Scientist: The target is ribonuclease HII: MSRIVVGVDEAGKGPVLGPMVAAAVRADPDALPADVDDSKRVAPARREEMATRLRGDPEIRVGVGVVGVGRIDDPATDMNSLTVAAQAEAAAAVADAGDRLTVDAGDVDAARFGRRVREAVADTGTEVTVTAEHRADESYPVVGAASVVAKVERDARVASLADRHDADVGSGYPSDPTTRAFLREYVRAHGDLPDGARRSWSTCDDLLAAAEQSALGDF

The starting binder is a nanobody: QVQLVESGGGLVQPGGSLRLSCAASGFTFSKAAMNWVRQPPGKGLEWVSGIMAVKGFTDYADSVEGRFTIIRDNDKKMVYLQMTSLKTEDTAVYYCAKDKYANSVDGSGGYDHEGQGTQVTVSS

Co-folded model of the target and the binder:
């Protein structure tokens, strides 16, 4: 039986800014950096160093699946289905036929989530087995490694968004005061949401409504 | 070994249409996400559109949404960009790009181009 396994996780389901990113890591768990378990609880710079080490190792394959705000805002989609798509995209990039995948479940029904990921990967031509568990990043080093890569990739895309707007956008989460301030000021100055905002999020409805009310109140 | 060959560009008037093609070889096409990126005169690369390996998922830059359609044909190993309602701002060299995430290689912005590209010029 091969020691090679694939771990899959995503980052960025909840933010109001930026994409959702899934990552997959295919490796022998014994070949992973020994500190992979500790790095998911440390500063962003440490996670970036870990991702670089993973990508630099010829015995490790890393894949990424990105779901942009356009699809997140599409009323024909839902976040659970998009999470399946992102994880399957990342996994398909690295998996060989017969591989065993462990995925961090993105739905309350882990078994159903796992079946959906398996089916989506099979549609790309690769037959795999999938085990889905909640909080799998805490139990499986390859899922922990995937979690690190997903966070690094997502954060990089938020940083690119910040550069395009020449502004500090914060983390992209609705609870982040920097993110809220960026969005509020952008809507005030331009009358609409910036590129990269998830228009379908209630945060965005509230910001647009508040800006409209302020304009009416000036009379 | 990866080869991406773009074609179908040309000179067209505003409001016109073009279909770009990208022939791919040297990798397992059905497992790769495919993208179109463009480089306007004197500017850097801009992402235009992407299509996942996973069925049914496409995405577009705001500036082209509703006007451009990305299509893949796994049997022929082809990606297309159907462009309509072209504007002078669409003038650029267009490249198709393979998602580089199949191995431990990090791609800037999630894409990288390999071909010569195809020139699209929208002018009166």
């Amino acid at each position: 039986m091969s020691r090679i396994v694939v771990g899959v996780d995503e980052a960025g389901k909840g933010p109001v800014l930026g994409p959702m990113v899934a990552a997959a890591v295919r490796a022998d768990p014994d070949a992973l950096p020994a500190d992979v378990d500790d790095s998911k609880r440390v500063a962003p710079a440490r996670r970036e160093e870990m991702a670089t080490r993973l990508r630099g190792d010829p015995e490790i394959r890393v894949g990424v699946g990105v779901v942009g705000v356009g699809r997140i805002d599409d009323p024909a989609t839902d976040m659970n289905s998009l999470t399946v798509a992102a994880q399957a995209e990342a996994a398909a990039a690295v998996a060989d036929a017969g591989d065993r995948l462990t995925v961090d479940a993105g739905d309350v029904d882990a078994a159903r989530f796992g079946r959906r990921v398996r089916e989506a990967v099979a549609d790309t031509g690769t037959e795999v087995t999938v085990t889905a568990e909640h909080r799998a990043d805490e139990s499986y080093p390859v899922v922990g490694a995937a979690s690190v890569v997903a966070k690094v990739e997502r954060d990089a895309r938020v940083a690119s968004l910040a550069d395009r707007h020449d502004a500090d956008v914060g983390s992209g989460y609705p609870s982040d005061p920097t993110t809220r301030a960026f969005l509020r000021e952008y809507v005030r100055a331009h009358g609409d949401l910036p590129d990269g905002a998830r228009r379908s999020w209630s945060t965005c409805d509230d910001l647009l409504a508040a800006a409209e009310q302020s304009a009416l109140g000036d009379f | 070994q990866v080869q991406l060959v773009e074609s179908g560009g040309g000179l067209v008037q505003p409001g016109g249409s073009l279909r770009l093609s990208c022939a791919a070889s040297g990798f397992t096409f059905s497992k790769a996400a495919m993208n179109w990126v463009r480089q306007p005169p004197g500017k850097g690369l801009e992402w235009v559109s992407g299509i996942m390996a996973v069925k049914g998922f496409t995405d577009y830059a705001d500036s082209v949404e509703g006007r451009f359609t990305i299509i893949r044909d796994n049997d022929k190993k082809m990606v297309y960009l159907q462009m309509t309602s072209l504007k002078t701002e669409d003038t650029a060299v267009y490249y198709c790009a393979k998602d580089k995430y199949a191995n431990s290689v990090d791609g800037s912005g999630g894409y990288d181009h390999e071909g010569q590209g195809t020139q699209v010029t929208v002018s009166s």

How does it sit?

Colleague: Every structure and binding outcome here is a prediction from modelled complexes, not a measurement. Numbering runs sequentially along each chain, without an antibody scheme. Binder M52, V54 and F57 cover the target helix carrying L82, A85, A88 and E89. Binder K31 reaches target A92, D59 rests against target R71, and Y101 meets a target strand at V64.

Scientist: Binder G109 only grazes target R157. Does G109Q hurt binding?

Colleague: Yes, predicted binding suffers badly. No reliable pose emerges, perhaps because the loop cannot accommodate a side chain that long.

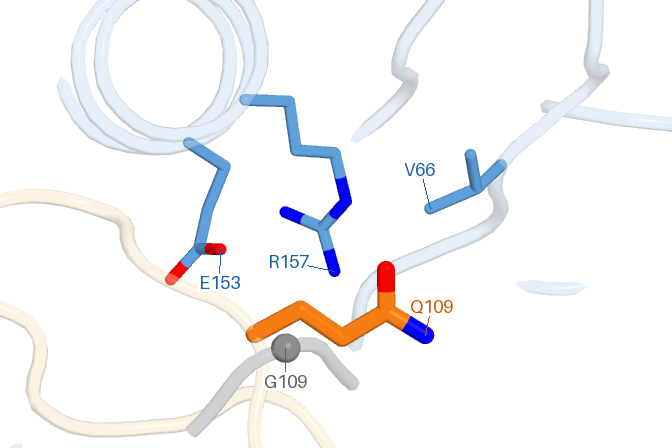
G109Q overlaid on the parent pose near target V66, E153 and R157, with the old side chain gray, the new orange and target residues blue. Each close-up shows one of several predicted models, with close polar atoms joined by dashes; only those that persist from model to model count as bonds in the text.

Scientist: Binder V54 touches target A85, A88 and E89. Is V54I a help, a hindrance or neither?

Colleague: A predicted help, and it becomes the parent sequence. I54 keeps its backbone hydrogen bond to target E89 and contacts target A85, A88 and A120, suggesting that the extra carbon fills a hydrophobic patch. The pose shifts: binder K55 meets target D123, and binder N103 hydrogen-bonds to target V64 and E89.

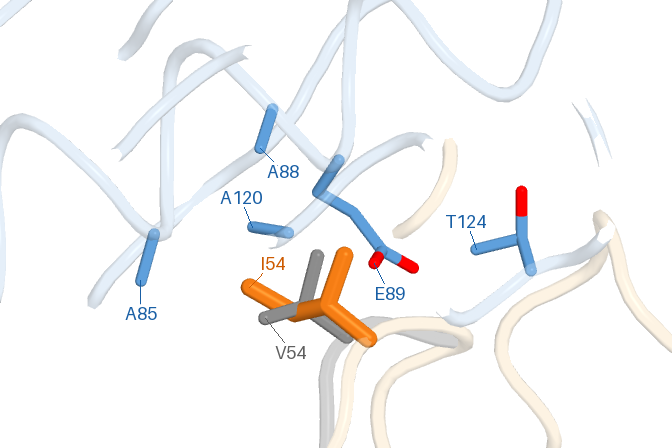
V54I beside target A85, A88, E89 and A120.

Scientist: Binder D59 leans on target R71. What is the impact of D59S?

Colleague: Predicted binding strength drops sharply, with no dependable pose. Losing a negative charge beside arginine may be responsible.

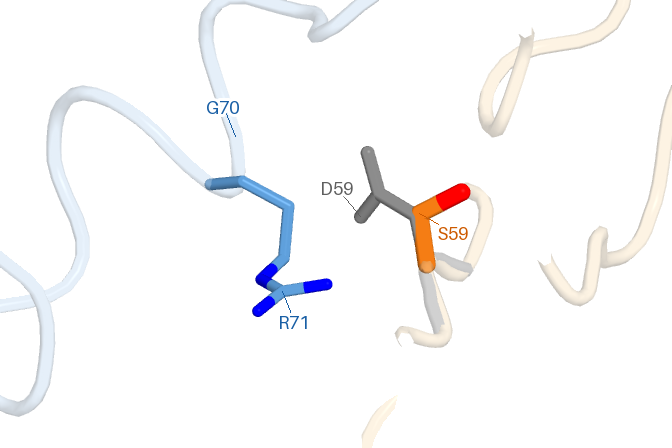
D59S overlaid on the parent pose near target G70 and R71.

Scientist: Binder D106 lies against target V66 and G68. Does D106I hurt?

Colleague: Yes, severely, in the prediction. The binder has no convincing placement; this site may need a small polar group rather than a branched hydrocarbon.

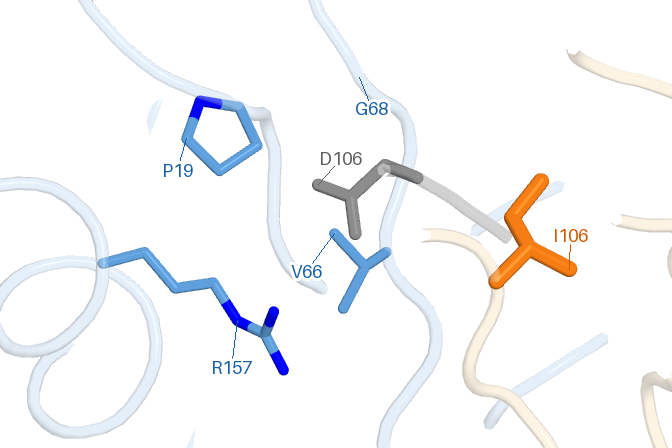
D106I overlaid on the parent pose near target V66, G68 and R157.

Scientist: Binder K31 touches target A92 and hydrogen-bonds to the target's A95 backbone. Your verdict on K31I?

Colleague: A major predicted hindrance, leaving the pose uncertain. Isoleucine's side chain cannot donate that bond, which probably matters.

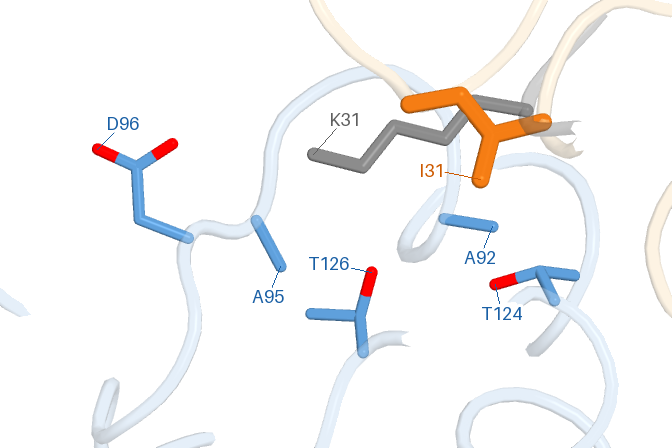
K31I overlaid on the parent pose near target A92 and A95.

Scientist: Binder A33 just brushes target E89. How does A33G affect binding strength?

Colleague: It is predicted to decrease. The G33 backbone bonds to target E89, but the pose shifts, and binder N103 loses its own bond there while binder F57 leaves target R71. The methyl may help hold the loops in position.

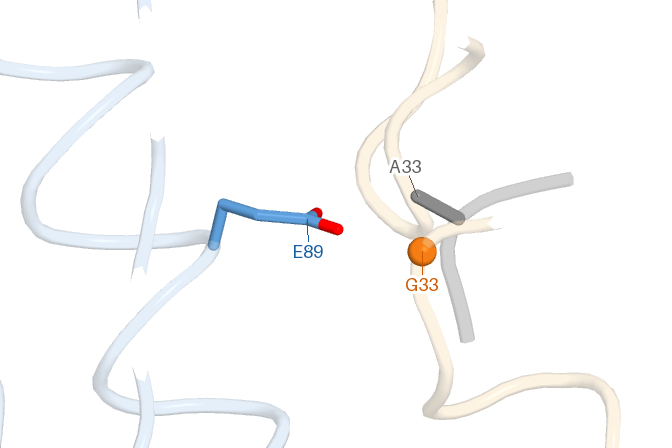
A33G beside target E89.

Scientist: Binder N103 pairs backbones with target V64 and hydrogen-bonds to target E89. Does N103H hurt?

Colleague: Yes, it hurts modelled binding. H103 finds no lasting contact in a shifted pose, and binder I54 loses target A120. The ring probably cannot reproduce asparagine's hydrogen-bonding geometry.

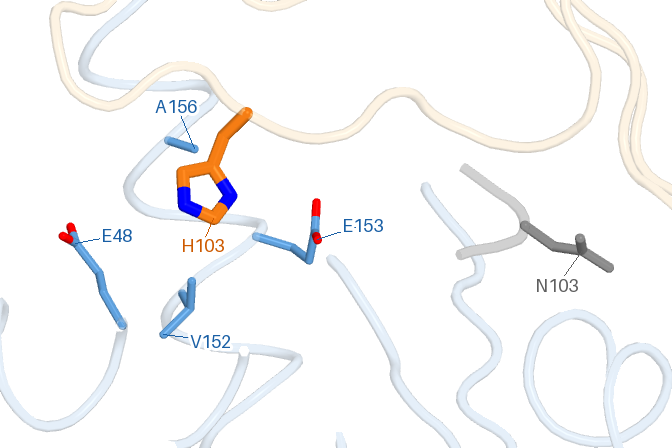
N103H near target E48, V152, E153 and A156, with the parent overlaid on the new pose.

Scientist: Binder V105 lightly touches target V66. Is V105F a help or a hindrance?

Colleague: A large predicted hindrance. No trustworthy pose appears, possibly because the aromatic ring crowds the target strand.

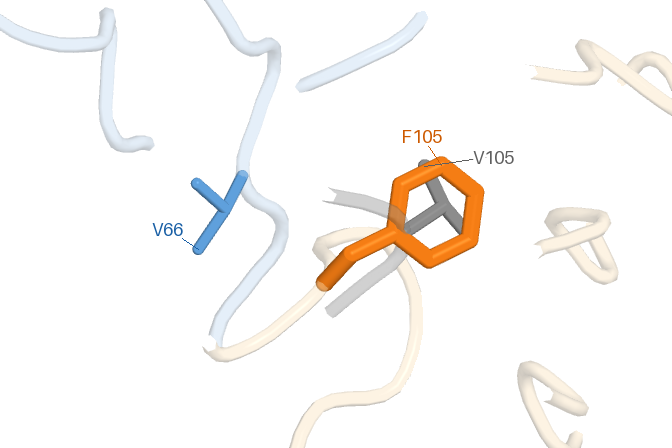
V105F overlaid on the parent pose near target V66.

Scientist: Return to binder D59, against target R71, and identify the impact of D59K.

Colleague: Computed binding strength falls steeply, and the placement is unresolved. Lysine removes the acid and may also repel the arginine.

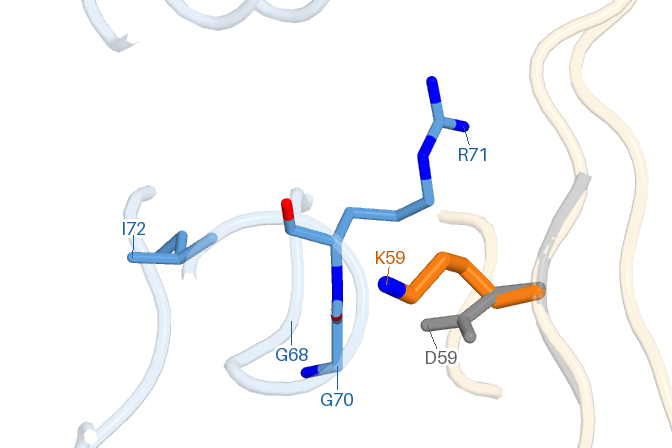
D59K overlaid on the parent pose near target G68, G70 and R71.

Scientist: Does D59F, at that same contact with target R71, hurt?

Colleague: Yes, predicted binding is far weaker. F59 touches target V67 instead, while binder K31 loses target A92 and binder D106 loses target G68. All three replacements remove the negative charge, suggesting that it matters here.

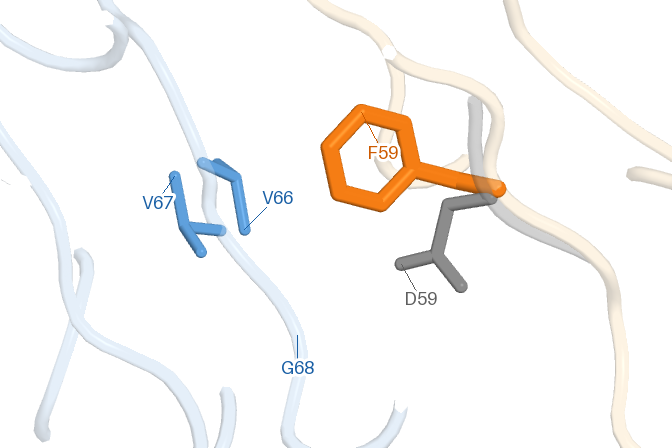
D59F near target V66, V67 and G68, with the parent overlaid on the new pose.

Scientist: Binder M52 rests on target E89. What is your verdict on M52R?

Colleague: A severe predicted hindrance, without a credible pose. Although arginine could pair with glutamate, the space may require methionine's nonpolar shape.

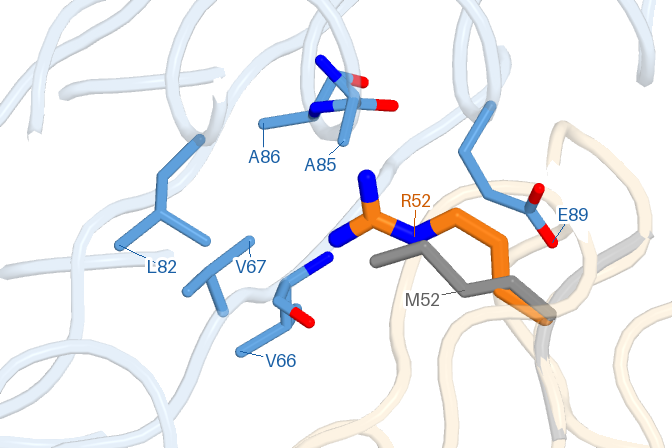
M52R overlaid on the parent pose near target V67, L82, A85 and E89.

Scientist: Binder G110 has no persistent target contact. What does G110I do?

Colleague: Predicted binding strength rises greatly, so the replacement joins V54I in the parent sequence. I110 has no persistent contact either, but binder N103 gains a backbone pairing with target V66, while binder I54 loses target A120. Isoleucine may steady the loop; its own contacts do not explain the gain.

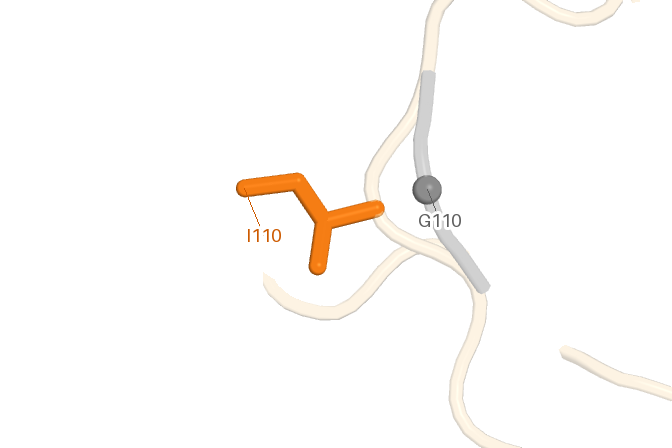
G110I, with no target residue close enough to draw.

Scientist: Binder S108 touches and hydrogen-bonds to target R157. Does S108K hurt?

Colleague: Yes, expected binding is much weaker. K108 still touches target R157 but loses the bond and approaches target R164, where like charges probably repel. The salt bridge to target R157 passes from binder D99 to binder D106.

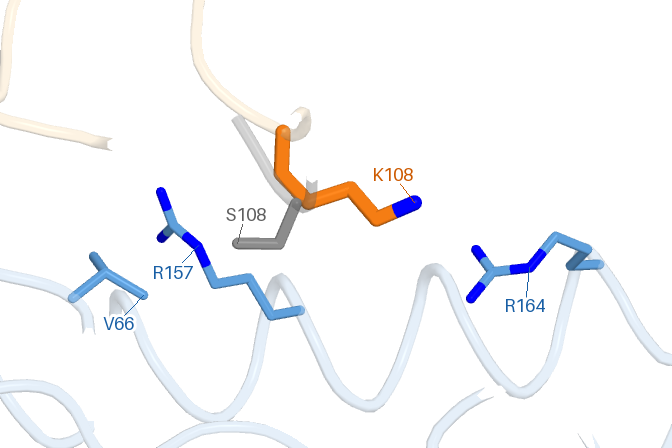
S108K beside target V66, R157 and R164.

Scientist: Binder G109 still only skims target R157. Is G109T a help, a hindrance or neither?

Colleague: A predicted help, and it enters the parent sequence. T109 hardly touches target R157 either. Binder I54 regains target A120, and binder D59 adds contact with target G70 and a bond to the target's R71 backbone, though binder S104 and S108 lose bonds to target R157. Compact threonine may shape the loop where glutamine cannot, but the glutamine trial has a different parent sequence.

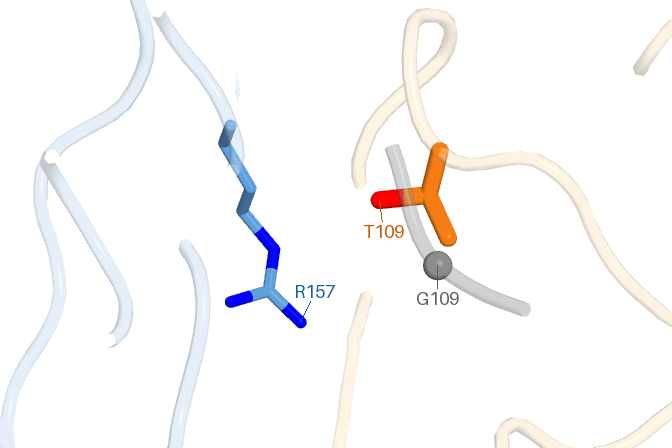
G109T beside target R157.

Scientist: Binder M52 still contacts target E89. What is the impact of M52R on this parent sequence?

Colleague: Predicted binding strength again falls sharply, with no reliable placement. The loop replacements apparently do nothing to accommodate arginine.

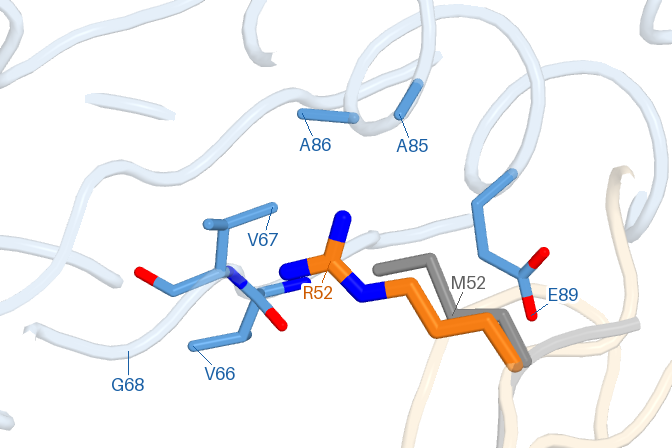
M52R overlaid on the parent pose near target V66, V67, A85 and E89.

Scientist: Does M52Q, at the same contact with target E89, hurt?

Colleague: Yes, greatly, according to the prediction. Q52 holds no stable contact and the pose shifts. Binder Y101 meets target R55, but binder I54 loses target A85, and binder F57 loses target V67 and L82. Glutamine is close to methionine in size, so polarity may be the problem it shares with arginine.

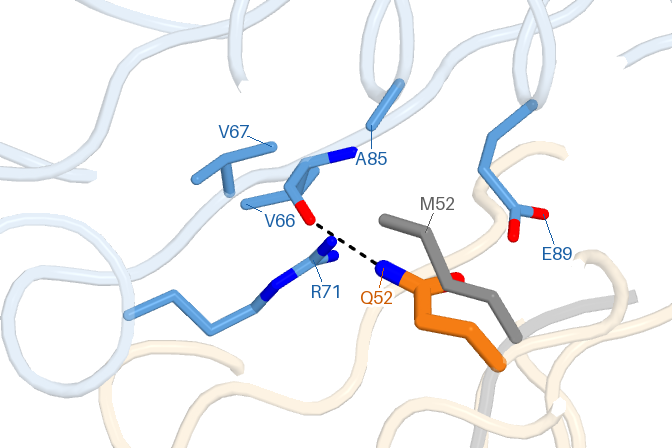
M52Q beside target V67, R71, A85 and E89.

Scientist: Which design comes out best?

Colleague: The one carrying V54I, G109T and G110I, which has a confidently modelled interface and far better predicted binding than the start: QVQLVESGGGLVQPGGSLRLSCAASGFTFSKAAMNWVRQPPGKGLEWVSGIMAIKGFTDYADSVEGRFTIIRDNDKKMVYLQMTSLKTEDTAVYYCAKDKYANSVDGSTIYDHEGQGTQVTVSS

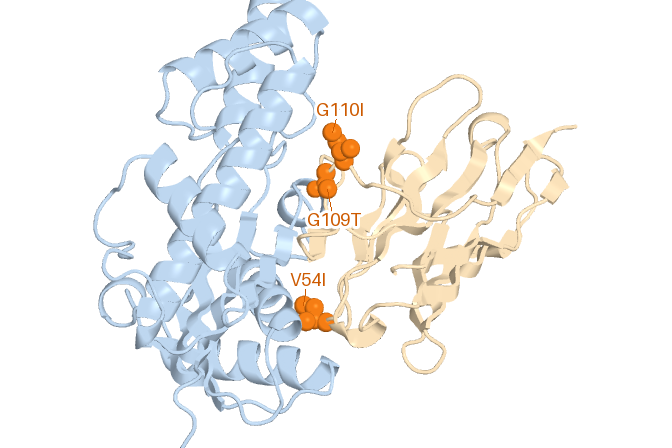
The whole final complex, with the target pale blue, the binder pale orange and side chains that differ from the start as orange spheres.

Scientist: What does this target want from a binder?

Colleague: The predictions favor hydrophobic binder residues M52, I54 and F57 over the target helix around A85. They favor lysine at binder 31 to reach the target's A95 backbone, and aspartate at binder 59 beside target R71.

Along target V64 to G68, they favor backbone pairing through binder N103 and V105, with the asparagine also bonding to target E89 and binder D106 lying alongside. Binder D99 supplies a salt bridge to target R157. Threonine at binder 109 and isoleucine at 110 appear to help indirectly.

They argue against polar replacements at binder 52, losing the acids at 59 or 106, rings at 103 or 105, glycine at 33, and a positive charge at 108 near the target's arginines.